The target is SulA from Gammaproteobacteria, a protein that halts cell division during the SOS response. Its binding site is a largely nonpolar surface where a helix lies beside several strands, bordered by polar residues.

Target sequence: MTNIARVIPQHTPNQKTASGVTELVLTSDSPEQLALLLPMIAFLSNSASDRWITWIAPHNISRDLLESYGVNTRFIRVIHAQDPQALLWITWEALSAGNSHTVISSPGKLSDKELSQLETAAAKGQCQGLLLRVR

Starting binder sequence: NHMTKAELQRAFDGFVRGYRQAMARKRKRRDELKDDDAKAAVKERETINEELDLIEAIIKIFQNYVANQ

Folding the sequences together gives this model.
């Protein structure tokens, strides 16, 4: 039964645009687990898009690792944050701003209210949010 | 740099195929462990299940992105 569980957004917009927030649950914060994401990030960074990938406070990731998977680092904006509360706010702003097609963030465990606020921001910015969390 | 629709579709298909191949390998490994009750084997099957869920979410992200281009 547990092997059919899926990572499901708390609130997925039923819209035509690619918007909403998806939690991506890693079993550890190791580079090996992050590497499962990197072909997707490479694809997104090399696609025909006029907007950025914004990666907020990346952890255990280097430019060399990204480029080894074909990530076009020119289209990735990195935003640094030290404070968990500022991290959530920065994520909200990046999602809502409309200048990113994808925002990647690791804001930790979120309440249902906080997740709903990020879903609203993603819809406003027509942006997909990828929330990385270690189980 | 920009890609034609056909180029975008081909890149998408290649990445998704790679992820599906990874899923198939993980399912095969899980099947090899299905009757093994050792703590390490139980943990490995649980890890595989979580990794399969992650890859399926990744494929949905690809699909949603491409559908909106």
């Amino acid at each position: 039964m547990t092997n059919i569980a899926r990572v499901i957004p708390q609130h997925t917009p039923n819209q035509k645009t690619a918007s909403g927030v998806t939690e991506l649950v890693l079993t550890s914060d190791s580079p090996e687990q992050l590497a499962l994401l990197l072909p997707m990030i490479a694809f997104l960074s090399n696609s025909a898009s006029d907007r950025w990938i914004t990666w907020i406070a990346p952890h255990n990731i280097s430019r060399d690792l990204l480029e080894s998977y074909g990530v076009n680092t020119r289209f990735i904006r990195v935003i640094h944050a030290q404070d968990p509360q500022a991290l959530l706010w920065i994520t909200w702003e990046a999602l809502s701003a409309g200048n990113s097609h994808t925002v990647i963030s690791s804001p930790g465990k979120l309440s249902d209210k906080e997740l709903s606020q990020l879903e609203t921001a993603a819809a406003k910015g027509q942006c997909q949010g990828l929330l990385l969390r270690v189980r | 740099n920009h890609m034609t629709k056909a180029e975008l579709q081909r890149a998408f298909d290649g990445f998704v195929r790679g992820y599906r191949q990874a899923m198939a390998r993980k399912r095969k490994r899980r099947d090899e462990l299905k009757d093994d009750d050792a703590k390490a084997a139980v943990k490995e099957r649980e890890t595989i299940n979580e990794e399969l869920d992650l890859i399926e979410a990744i494929i949905k992200i690809f699909q949603n992105y491409v559908a909106n281009q």

The 69-residue minibinder meets this site with two helices. Helix 1 lies along target Pro39 and Phe43, while helix 2 covers target Leu36, Met40 and the adjoining strands. All structures and outcomes described here are computed, and none comes from an experiment. Each candidate is made from, and compared with, the best design so far, called the reference.

## Candidate 1: position 61

Changing isoleucine 61 to valine in helix 2 is predicted to boost binding greatly. Valine keeps the contacts with target Thr22, Met40 and Leu130 but no longer reaches Leu24. Being one carbon smaller, it may fit more easily against the strands. This candidate becomes the reference.

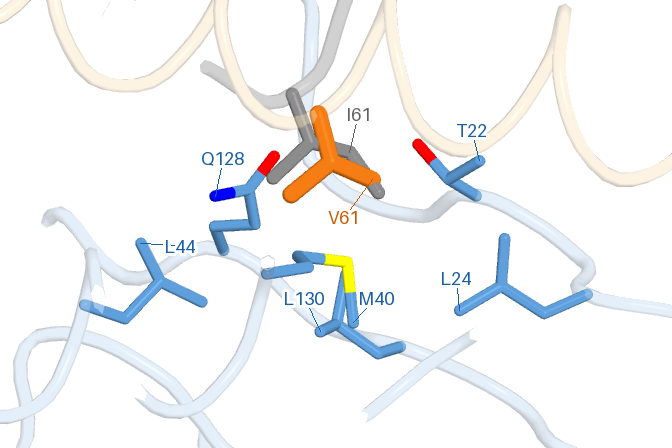
Isoleucine 61 (gray) to valine (orange), with target residues including Thr22, Met40 and Leu130 in blue. Each close-up shows one of several predicted models, with close polar atoms joined by dashes; the text goes by what most predictions agree on, which may be fewer bonds.

## Candidate 2: positions 19 and 54

With tyrosine 19 to phenylalanine in helix 1 and leucine 54 to isoleucine in helix 2, predicted binding is sharply reduced. Tyr19 hydrogen-bonds to the target backbone at Leu36 and Met40, whereas phenylalanine, lacking the hydroxyl, makes no lasting contact. Isoleucine keeps leucine's target partners, Leu24, Leu26 and Leu36. The missing hydroxyl is a plausible cause, although the replacements are not separated.

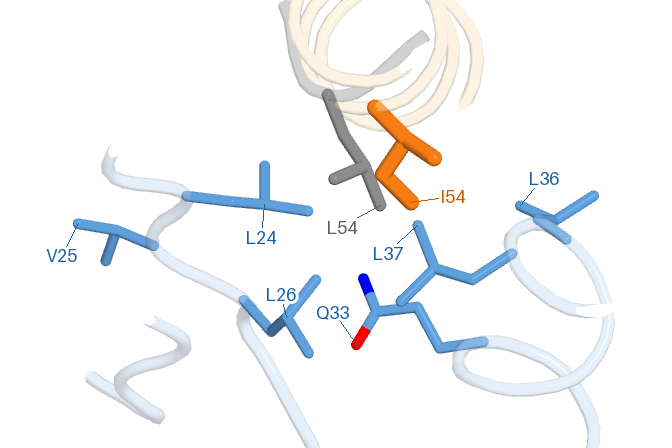
Leucine 54 to isoleucine, beside target Leu24, Leu26 and Leu36.

## Candidate 3: position 15

Phenylalanine 15 to tyrosine in helix 1 is expected to help. Both rings rest on target Pro39 and Phe43, and the added hydroxyl forms no hydrogen bond to the target. The benefit may be indirect, since binder Asn64 gains a hydrogen bond to target Gln128. Tyr15 is carried forward.

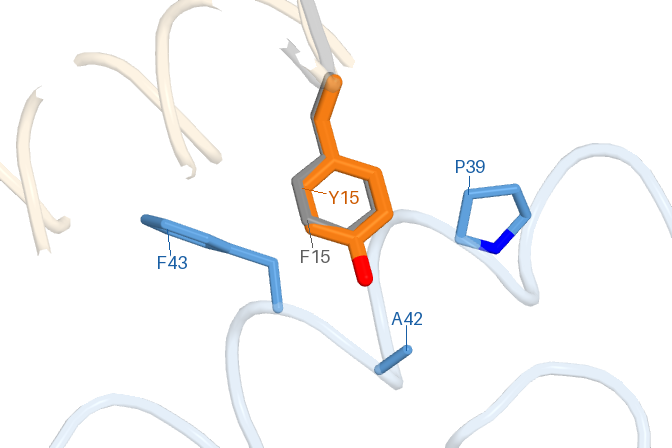
Phenylalanine 15 to tyrosine, with target Pro39, Ala42 and Phe43.

## Candidate 4: position 54

Leucine 54 to methionine is predicted to diminish binding substantially. The longer, flexible side chain trades target Leu24 for Leu37, while binder Ile58 loses target Leu37 and binder Tyr19 loses target Pro39. Branched leucine probably fits this leucine-rich patch with less disturbance, and it stays.

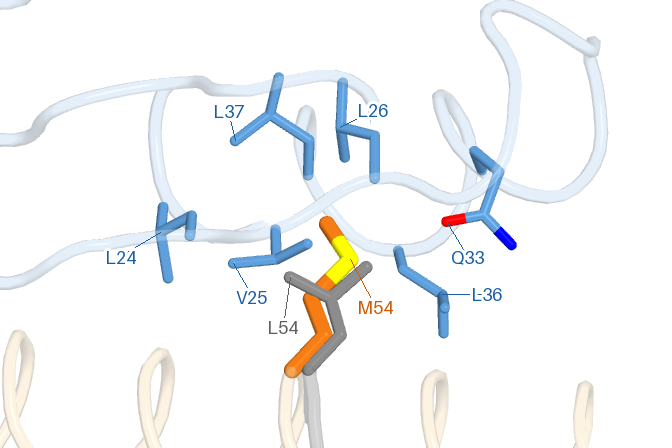
Leucine 54 to methionine, among target Leu24, Leu26, Leu36 and Leu37.

## Candidate 5: positions 12 and 62

The candidate combining phenylalanine 12 to alanine in helix 1 with phenylalanine 62 to isoleucine in helix 2 is expected to be a stronger binder. Both positions still touch target Phe43, and Ile62 retains target Met40. Binder Tyr15 and Tyr19 gain packing against target Ala42 and Met40, respectively. Removing bulky rings may let the helices settle closer, though neither replacement can be credited alone. Both enter the reference.

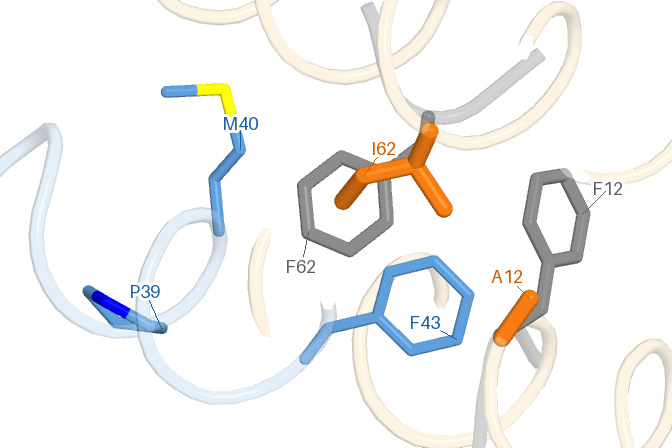
Phenylalanine 12 to alanine and phenylalanine 62 to isoleucine, near target Pro39, Met40 and Phe43.

## Candidate 6: position 57

Alanine 57 to tryptophan in helix 2 is expected to hurt. Alanine only grazes target Leu24, whereas tryptophan covers Leu24, Met40 and Leu130 and hydrogen-bonds to Thr22. However, binder Val61 loses target Thr22, and binder Glu51 loses its hydrogen bond to target Gln33. The large ring may gain its contacts at its neighbors' expense.

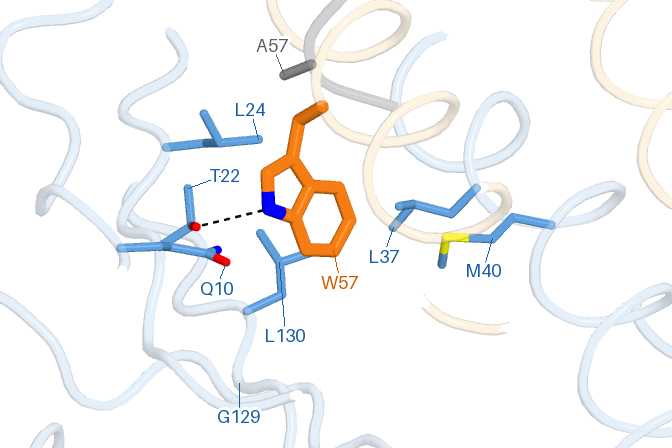
Alanine 57 to tryptophan, with target Thr22, Leu24, Met40 and Leu130.

## Candidate 7: position 58

Predicted binding is essentially unchanged by isoleucine 58 to valine in helix 2. Valine keeps target Met40 but gives up Leu37, which binder Leu54 now contacts, possibly in compensation. The reference retains isoleucine.

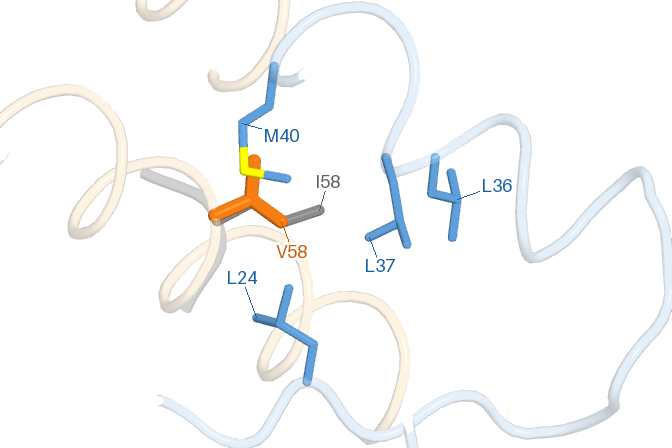
Isoleucine 58 to valine, near target Leu37 and Met40.

## Candidate 8: position 15

Tyrosine 15 to leucine is expected to make little difference. Leucine loses target Ala42 but still covers Pro39 and Phe43, suggesting that this packing does not require an aromatic ring. Tyrosine stays in the reference.

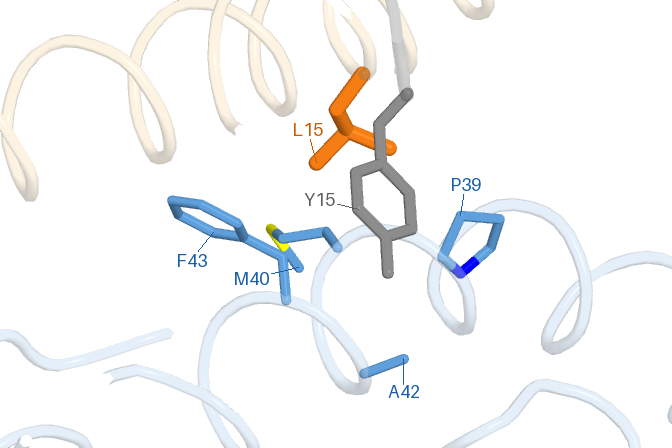
Tyrosine 15 to leucine, beside target Pro39, Ala42 and Phe43.

## Candidate 9: position 66

Valine 66 to methionine, near the end of helix 2, leaves predicted binding about the same. Either nonpolar side chain touches only target Phe43, so the extra length finds no new partner. The replacement is not kept.

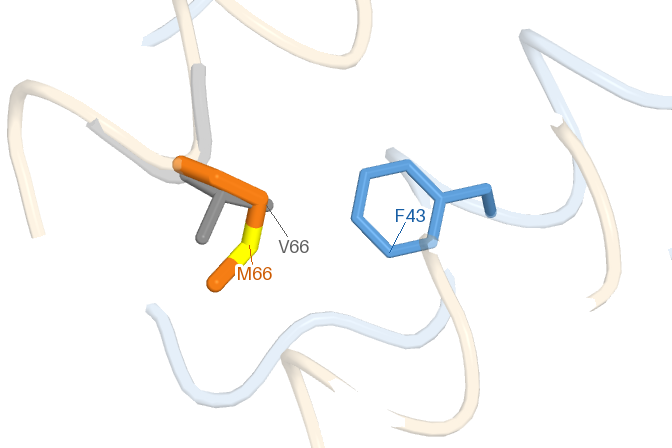
Valine 66 to methionine, next to target Phe43.

## Candidate 10: position 50

Glutamate 50 to glutamine in helix 2 is expected neither to help nor to hurt. The neutral amide lies against target Thr27 and Arg135 as the carboxylate does, which suggests that the charge adds little here. Glutamate remains.

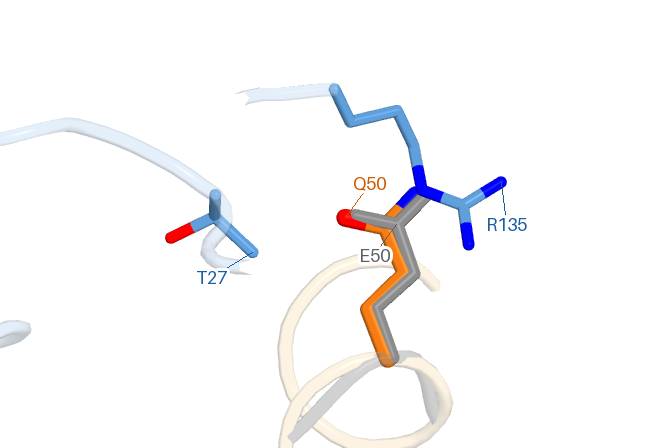
Glutamate 50 to glutamine by target Thr27 and Arg135, with the old binder superposed on the new pose.

## Candidate 11: positions 19 and 58

Together, tyrosine 19 to leucine and isoleucine 58 to tyrosine are predicted to diminish binding greatly. Binder Leu19 cannot supply tyrosine's hydrogen bonds and has no stable target contact. Tyr58 adds target Leu24 and Leu36 to isoleucine's partners, but binder Leu54 loses target Leu36. Lost anchoring and crowding may both contribute.

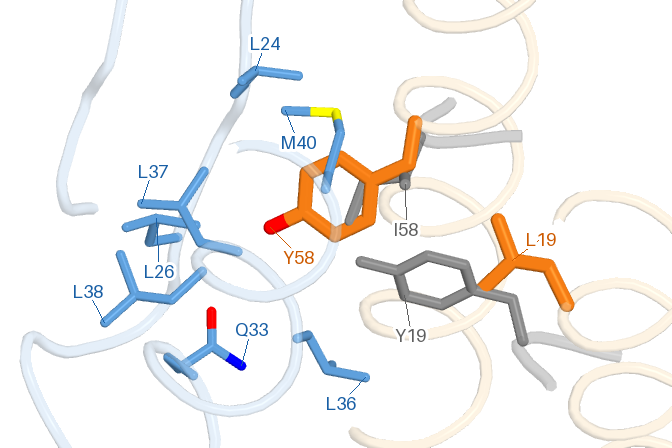
Tyrosine 19 to leucine and isoleucine 58 to tyrosine, around target Leu24, Leu36, Leu37 and Met40.

## Candidate 12: position 62

With isoleucine 62 to tyrosine, the candidate is expected to be a weaker binder. Tyrosine keeps target Met40 and Phe43 and adds a hydrogen bond to the Met40 backbone. Yet binder Tyr15 and Tyr19 both lose target Pro39, and Tyr15 also loses target Ala42. A ring here may hold helix 1 away from the surface.

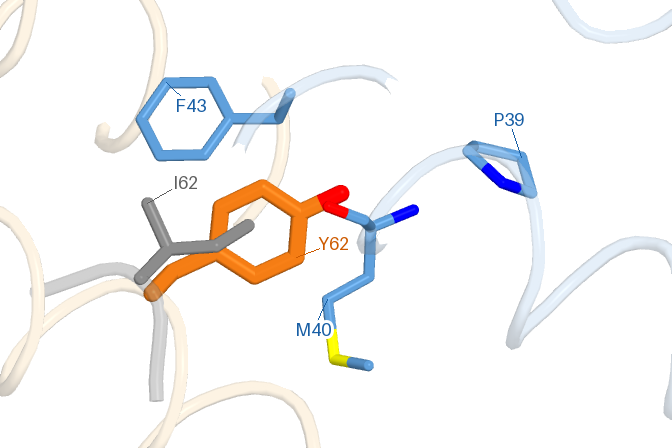
Isoleucine 62 to tyrosine, with target Pro39, Met40 and Phe43.

## Candidate 13: position 19

Predicted binding is reduced by tyrosine 19 to methionine. The hydrogen bonds to the target backbone at Leu36 and Met40 disappear, along with the packing on Pro39 and Met40. No other contacts change, which points to a contribution from the tyrosine itself.

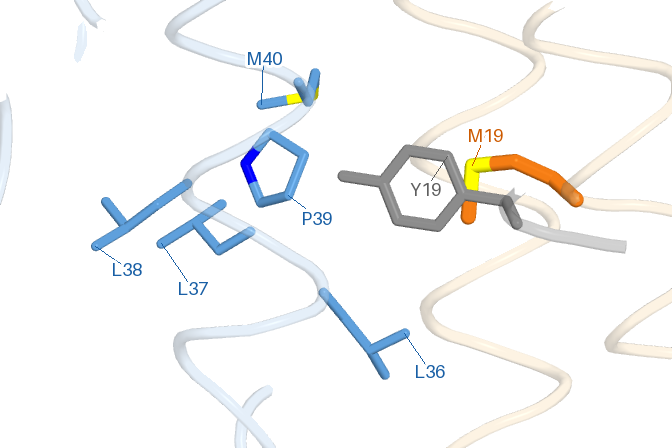
Tyrosine 19 to methionine, near target Leu36, Pro39 and Met40.

## Candidate 14: position 1

Asparagine 1 to leucine, in the binder's N-terminal loop, has no clear effect on predicted binding. Both residues merely brush target Ala48, so a nonpolar side chain probably has little to bury. Asparagine is retained.

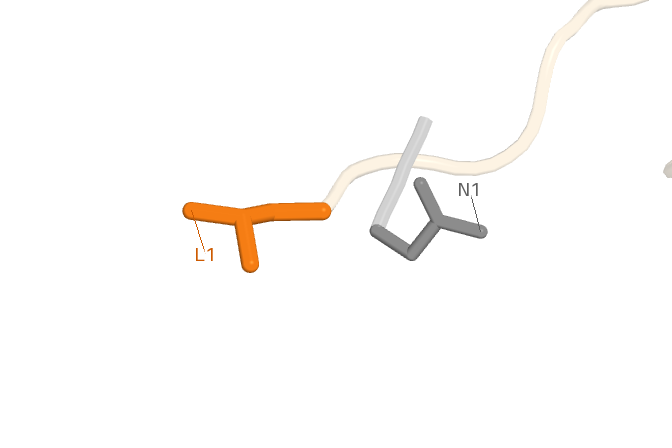
Asparagine 1 to leucine, with no target residue close enough to draw.

## Candidate 15: positions 19 and 54

Pairing tyrosine 19 to valine with leucine 54 to tyrosine is expected to give a much weaker binder. Binder Val19 keeps none of tyrosine's contacts, and binder Tyr15 loses target Pro39 and Ala42. Tyr54 retains leucine's partners and hydrogen-bonds to the backbone of target Gln33, but binder Glu51 loses its own bond to that residue. Either replacement, or both, could account for the large loss.

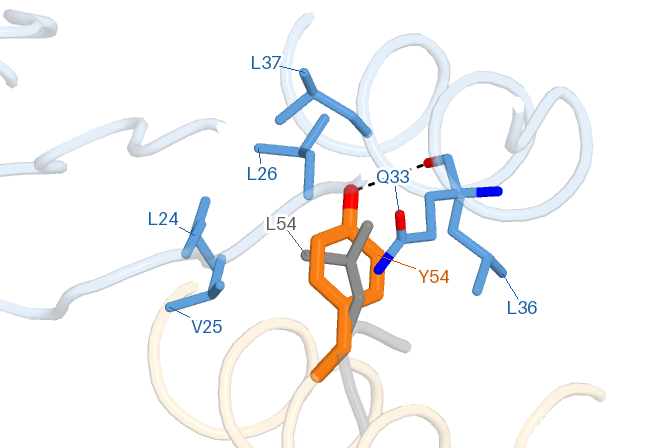
Leucine 54 to tyrosine, among target Leu24, Leu26, Gln33 and Leu36.

## Candidate 16: positions 11 and 65

After alanine 11 to phenylalanine in helix 1 and tyrosine 65 to threonine in helix 2, predicted binding is roughly unchanged. Binder Phe11 reaches beyond target Phe43 to Asn46 and Ser47. Threonine keeps target Phe43 and Leu44 but loses His101 and Ser47, including the hydrogen bond to the serine. The effects may cancel, or both may be small. Neither replacement is carried forward.

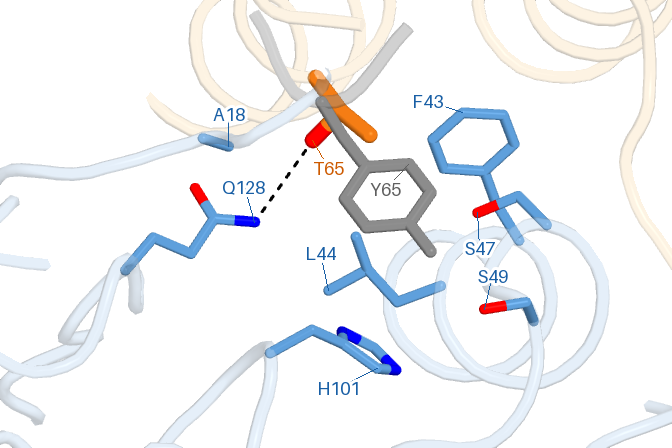
Tyrosine 65 to threonine, with target Phe43, Leu44, Ser47 and His101.

## Final design and preferences of the site

The best design overall is candidate 5, which carries Ala12, Tyr15, Val61 and Ile62. Its interface is modelled with confidence, and its predicted binding is greatly improved over the start.

Final binder sequence: NHMTKAELQRAADGYVRGYRQAMARKRKRRDELKDDDAKAAVKERETINEELDLIEAIIKVIQNYVANQ

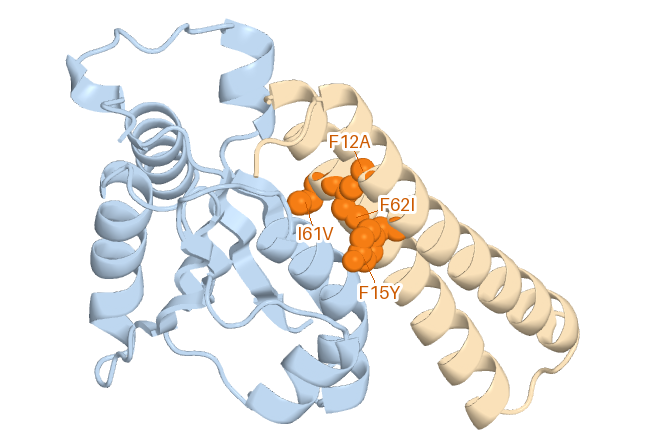
The final complex, with the target pale blue, the binder pale orange and side chains that differ from the start as orange spheres.

The predictions favor a compact nonpolar face anchored by binder Tyr19, which hydrogen-bonds to the target backbone at Leu36 and Met40. Every candidate lacking this tyrosine is expected to bind more weakly. Along helix 2, they favor leucine at 54 against the target's leucine patch, isoleucine or valine at 58, and valine at 61 against the strands. Around target Phe43, they favor alanine at 12 paired with isoleucine at 62, and tyrosine or leucine at 15.

Binder positions 1, 50 and 66 tolerate the replacements tried, as do 11 and 65 when changed together. The predictions argue against methionine at 54, tryptophan at 57 and tyrosine at 62, each of which makes new contacts while existing ones elsewhere are lost.